Interviewer: The target is a DUF3990 domain-containing protein from Clostridium: MTIKPLSSFNDELLKIYHGSFTEIPYPEIRTHRYTKDFSWGFYCTKIQAQAEKWASKFISPIVNVYSVKDLESLNVKHFDDYCDEWLDFVVHCRNGGTHTYDVVIGPMADDTIYEYISAYMQNKMNKEKFFKLMKFKYPTHQISFHSIQALATIKFIGSYKVEDTD

The starting minibinder is: MTLAELQALADEIMEHDGRFDPAATPFETPEELREFLRAAGFRELIVREFVAIMAEYLREKEQ

Co-folded model of the target and the binder:
């Protein structure tokens, strides 16, 4: 039985990817020494090439593929692009802050972006300059899962080894 | 340490875009990181890159 998802974030056949060195049929939320953009969670992307870039650093580069069933009963936060709200949230999370969302969706910050964030927080750069520097980046995407209930919405489809065709 | 444990730790210290985060590493020296990365199955070019990043991070942290 197929029903149309109520949320624009969740299509019945959405595929998301996680690059690694191994198959991960049962993803986990691991607590690390330092938090990531949206705090501790299991991170995937809808951009297949991004996941393949993650995996390609290993001799055995594996991409895990999952489908997302239905997020309607979960507390989901969606950032459409780099924006004021996203910046504040990422800074909060990377400083060890917590949140109560089950799933967070949005663009990525890397180490270079943190240099820009630091300058902004020290009033050495305004928000307009910060986002101007960000706009030349190619599109990025991440979706993070922060609870057991959130992990229950993804289903392992399979994995593949990234081929070095070039 | 088992291969599975090595791979889990590699996942911990790496950003989700495949970038190395030297602040998240439990290792005290670049030499320890090198041995770990080789054991975890990283390509040698990547091992050299990450070791260099950690060495620079430690140098700046001491300043």
């Amino acid at each position: 039985m197929t029903i149309k998802p109520l949320s624009s974030f969740n299509d019945e056949l959405l595929k998301i990817y996680h690059g690694s060195f191994t198959e991960i049929p049962y993803p986990e939320i691991r607590t690390h020494r330092y938090t990531k953009d949206f705090s501790w969670g299991f991170y995937c992307t809808k951009i297949q090439a991004q996941a393949e870039k993650w995996a390609s650093k290993f001799i055995s580069p594996i991409v895990n593929v999952y489908s997302v069933k239905d997020l309607e009963s979960l507390n989901v936060k969606h950032f459409d692009d780099y924006c004021d709200e996203w910046l504040d949230f990422v800074v909060h999370c990377r400083n060890g802050g917590t949140h109560t969302y089950d799933v967070v969706i949005g663009p990525m910050a890397d180490d270079t972006i943190y240099e820009y964030i630091s300058a902004y927080m020290q009033n050495k750069m305004n928000k307009e300059k910060f986002f101007k520097l960000m706009k030349f980046k190619y599109p990025t995407h991440q979706i993070s899962f922060h609870s057991i209930q959130a992990l229950a919405t993804i289903k392992f489809i399979g994995s593949y080894k990234v081929e070095d065709t070039d | 340490m088992t291969l599975a444990e090595l791979q889990a730790l590699a996942d911990e210290i790496m950003e989700h875009d495949g970038r190395f985060d030297p602040a998240a590493t439990p290792f005290e020296t670049p030499e320890e990181l090198r041995e770990f990365l080789r054991a975890a199955g990283f390509r040698e070019l990547i091992v050299r890159e990450f070791v260099a990043i950690m060495a620079e991070y430690l140098r700046e942290k001491e300043q």

Designer: All structures and binding outcomes here are computed predictions, not measurements.

Interviewer: If the starting binder acquires E15D, which way does binding move?

Designer: Upward, by prediction, so this becomes the running best. The shorter loop side chain gives up a salt bridge with target R94 and only grazes the surface. Binder R19 gains one with target D111, which may explain the improvement.

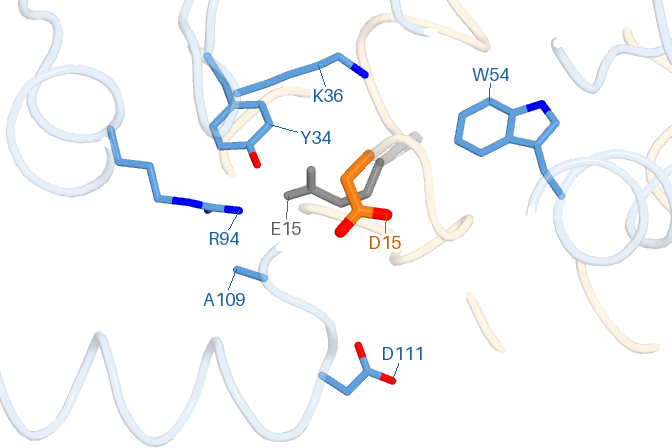
E15D, with the old side chain gray, the new one orange, and target Y34, K36, W54, R94, A109 and D111 blue. The close-ups each come from a single predicted structure, whose polar contacts are dashed; a bond that most other predictions lack is treated as absent in the text.

Interviewer: Would adding L6I and G18W strengthen binding?

Designer: No, it is predicted to weaken. Binder L6, in helix 1, only brushes target F21, and loop G18 brushes target W54 and K57. The mutant has no reliable placement. Tryptophan may crowd the loop, but the two effects can't be separated.

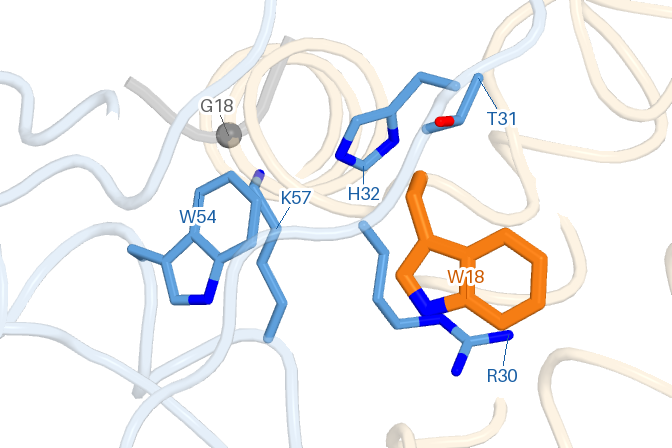
G18W overlaid on the earlier pose, with target H32, W54 and K57.

Interviewer: Does a mutant with D17W and R19I bind less or more avidly than the running best?

Designer: Far less avidly, as modelled. These loop mutations remove the charges pairing binder D17 with target K53 and binder R19 with target D111. No convincing pose emerges, and either could be responsible.

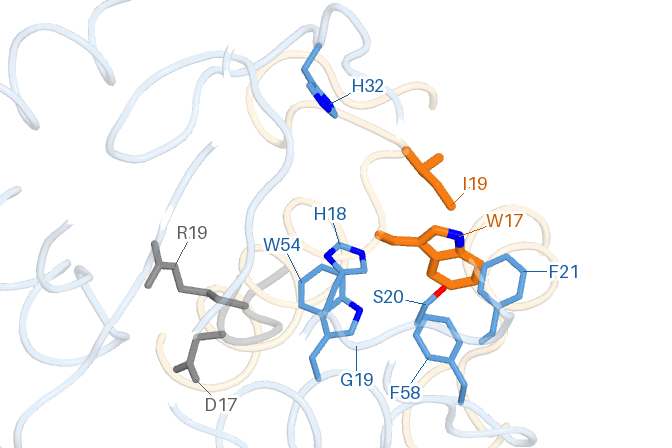
D17W and R19I overlaid on the earlier pose, with target H18, F21, W54 and F58.

Interviewer: What's the verdict on D17S alone?

Designer: Unfavorable: much weaker predicted binding, with no dependable pose. Binder D17 bridges to target K53 and lies against target M108. Serine can't keep that salt bridge, which may matter in this version of the loop.

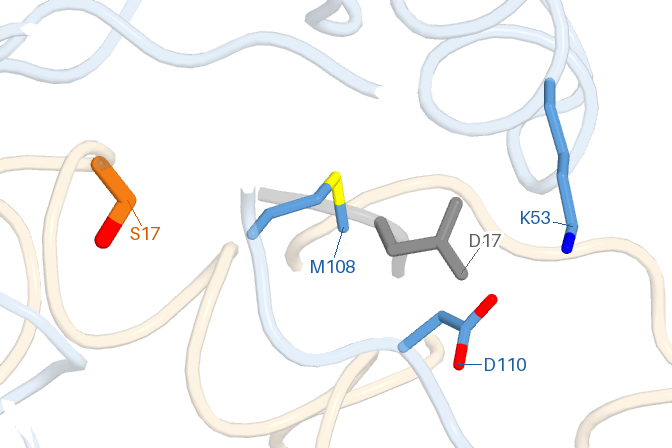
D17S overlaid on the earlier pose, with target K53, M108 and D110.

Interviewer: Suppose the running best acquires E12D. Where does binding go?

Designer: Up, in the prediction, and the mutation stays. This helix 1 residue still rests against target H32 but loses a hydrogen bond to the target's R33 backbone. Binder A40 newly meets target F21, though the contacts don't clearly explain the gain.

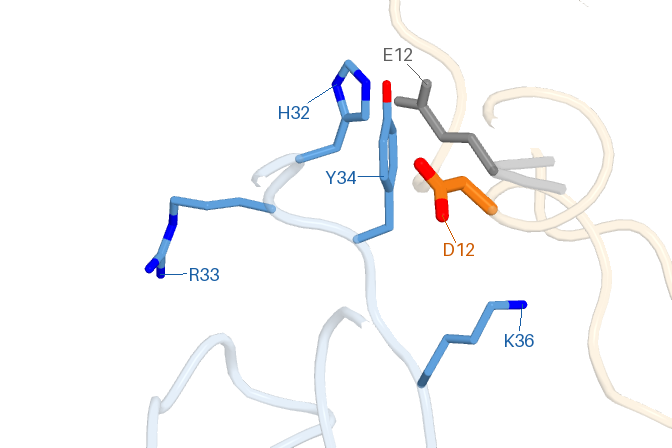
E12D with target H32, R33, Y34 and K36.

Interviewer: With R19H, would binding get stronger?

Designer: No, it is expected to weaken. The loop arginine forms a salt bridge with target D111 and leans on target Y114. Histidine contacts only D111, through packing and a hydrogen bond, so arginine's charge and reach probably help.

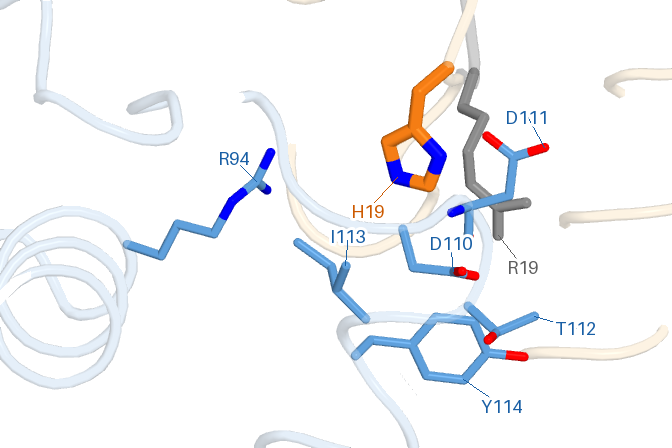
R19H with target D110, D111 and Y114.

Interviewer: Does the L3T mutant bind less or more avidly?

Designer: More avidly, by prediction, so it is carried forward. This helix 1 position switches from target F21 to target T22. A smaller, polar side chain may suit that polar neighbor.

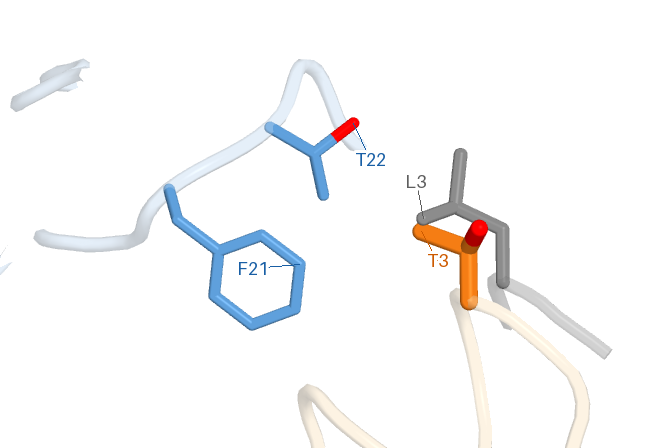
L3T with target F21 and T22.

Interviewer: What's the binding verdict on A10E?

Designer: Strongly unfavorable, as computed, with no trustworthy pose. Binder A10, in helix 1, sits against target F58, and that aromatic surface probably accommodates a longer, charged side chain poorly.

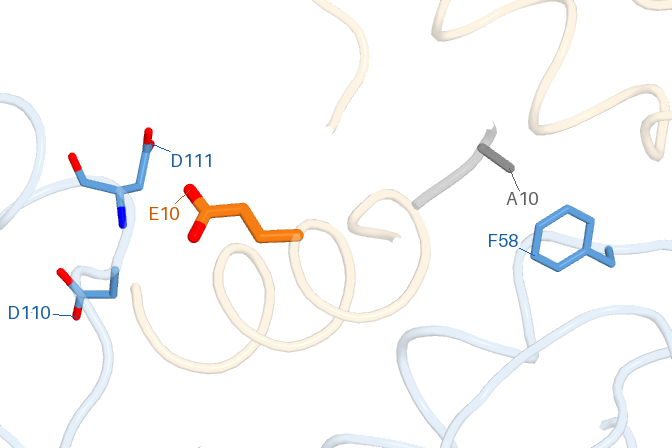
A10E overlaid on the earlier pose, with target F58, D110 and D111.

Interviewer: Which direction would L6V move binding?

Designer: Probably nowhere; the prediction stays about flat, so leucine remains. Valine settles more closely against target F21, but binder T3 and Q7 lose contacts with target T22 and I24. The gains and losses may cancel.

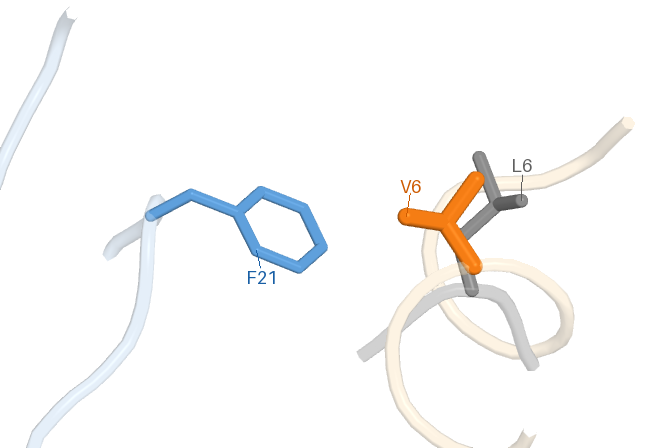
L6V with target F21.

Interviewer: If the binder carried G41A and R43V, would it bind more strongly?

Designer: No, predicted binding falls sharply, and the placement is uncertain. Binder loop residues G41 and R43 make backbone hydrogen bonds with target I59 and K57, and arginine's side chain bonds to the backbone of target S56 and F58. Valine can't supply those side-chain bonds and alanine may strain the turn, but neither effect is isolated.

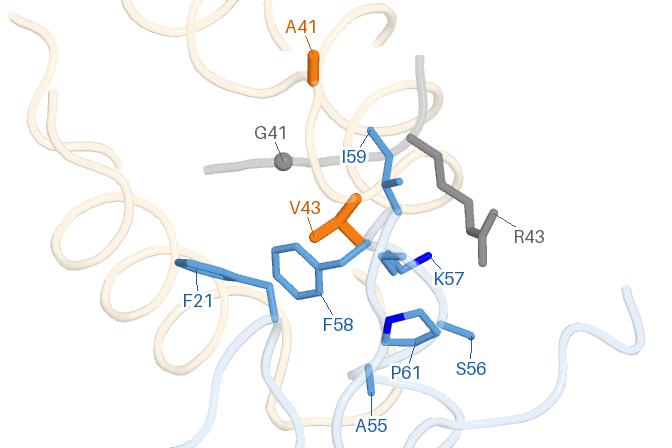
G41A and R43V overlaid on the earlier pose, with target S56, K57, F58 and I59.

Interviewer: Is binding less or more avid with A24P and F50L?

Designer: Far less avid, as modelled, without a credible pose. Binder loop residue A24 touches target Y34, while F50, in the binder's helix 3, has no consistent target contact. Proline might distort the loop, or leucine might loosen the binder's fold.

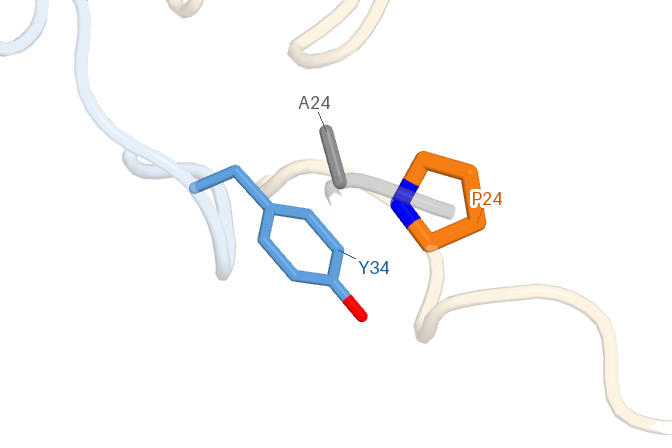
A24P overlaid on the earlier pose, with target Y34.

Interviewer: What's the verdict on Q7A together with D17S?

Designer: Favorable: stronger predicted binding, and both are kept. In helix 1, alanine retains target F21 but loses I24, while the loop serine settles against target D110. Unlike when D17S comes alone, binder D17 here has no salt bridge left to lose. That may explain the reversal, though Q7A could also contribute.

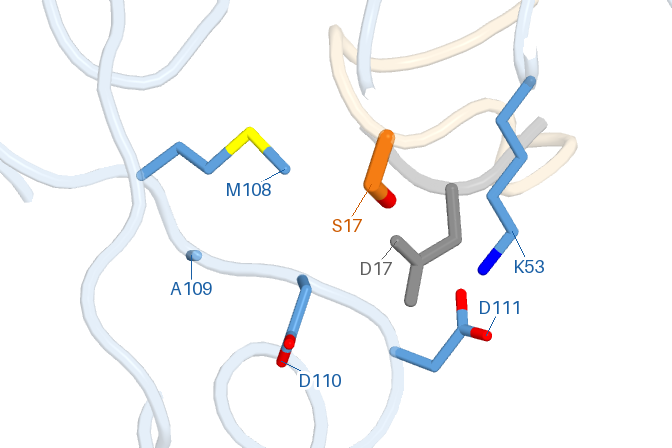
D17S with target K53, D110 and D111.

Interviewer: If the running best acquires F42R, which way does binding move?

Designer: Steeply downward, by prediction, with no reliable pose. The binder's loop phenylalanine lies against target K57 and F58. Arginine removes the aromatic ring and would probably put positive charge beside that lysine.

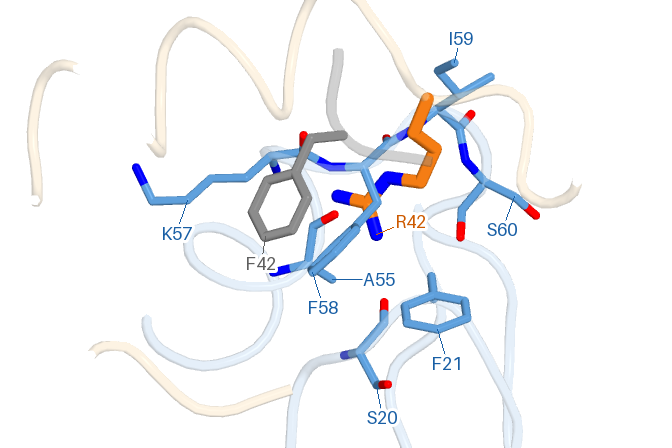
F42R overlaid on the earlier pose, with target K57, F58 and I59.

Interviewer: Would A7W make binding stronger?

Designer: No, it is predicted to be far weaker. Tryptophan still touches target F21, but the binder shifts: its T3 and L6 leave that ring, and its A10 leaves target F58. The bulk seems to pry helix 1 away.

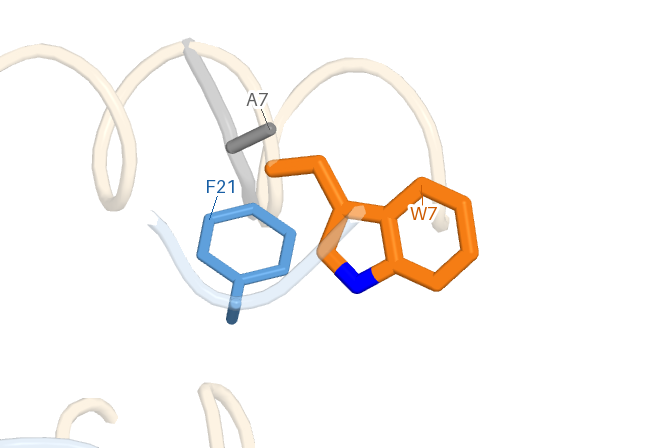
A7W with target F21, the old binder overlaid on the new pose.

Interviewer: Does a mutant with L6M and H16R bind less or more avidly?

Designer: More avidly, as computed, and both carry forward. Methionine only grazes target F21, where leucine packs. The loop arginine keeps target Y43, trades target M108 for K36 and D37, and hydrogen-bonds to target Q142. Binder S17 and G18 gain hydrogen bonds to target D111 and K57. Arginine's charge may suit D37, but neither mutation earns the credit alone.

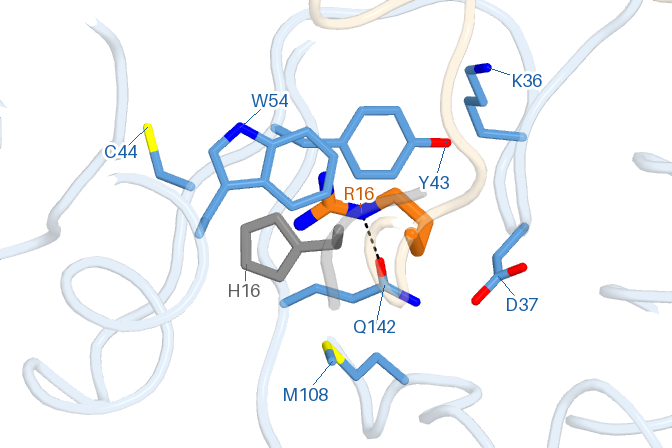
H16R with target K36, D37, Y43, M108 and Q142.

Interviewer: What's the binding verdict on A40V?

Designer: Indifferent: no real predicted change, so alanine stays. This helix 2 position keeps target F21 and adds F58, but binder A10 loses F58, perhaps an even trade.

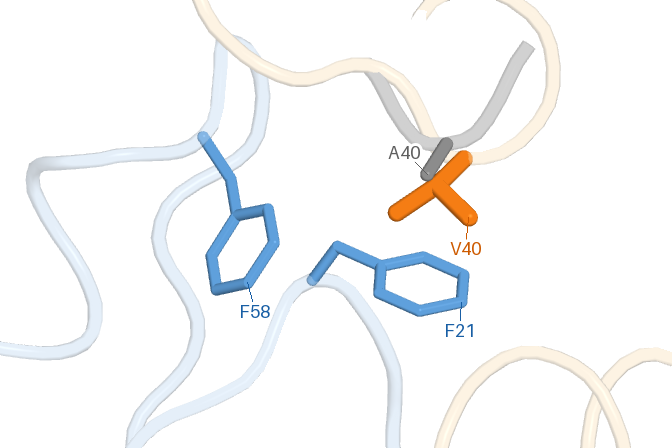
A40V with target F21 and F58.

Interviewer: Which design is best overall?

Designer: The one carrying L3T, L6M, Q7A, E12D, E15D, H16R and D17S. It is predicted to bind far better than the start, with a confidently modelled interface: MTTAEMAALADDIMDRSGRFDPAATPFETPEELREFLRAAGFRELIVREFVAIMAEYLREKEQ

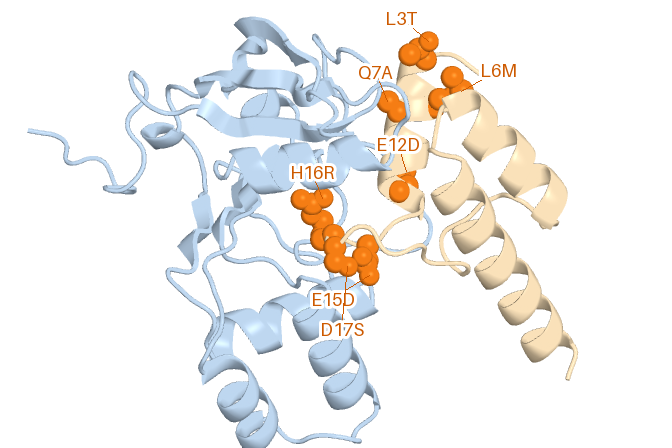
The final complex, with the target pale blue, the binder pale orange, and side chains that differ from the start as orange spheres.

Interviewer: What does this target want from a binder?

Designer: The predictions favor small side chains where helix 1 meets target F21, T22 and F58: threonine at 3 and alanine at 7 and 10. They prefer aspartate to glutamate at binder positions 12 and 15, for unclear reasons.

In the following loop, they favor arginine at 19, pairing with target D111 and E115. Arginine at 16, reaching target Q142, and serine at 17 are favored too, though only alongside other mutations. Binder G41, aromatic F42 and R43 hold the target's S56 to I59 stretch and look best left intact, while binder positions 6 and 40 tolerate valine without benefit.

The predictions argue against bulk at 7, glutamate at 10, histidine at 19, arginine at 42, and removing the binder's D17 while it still forms a salt bridge.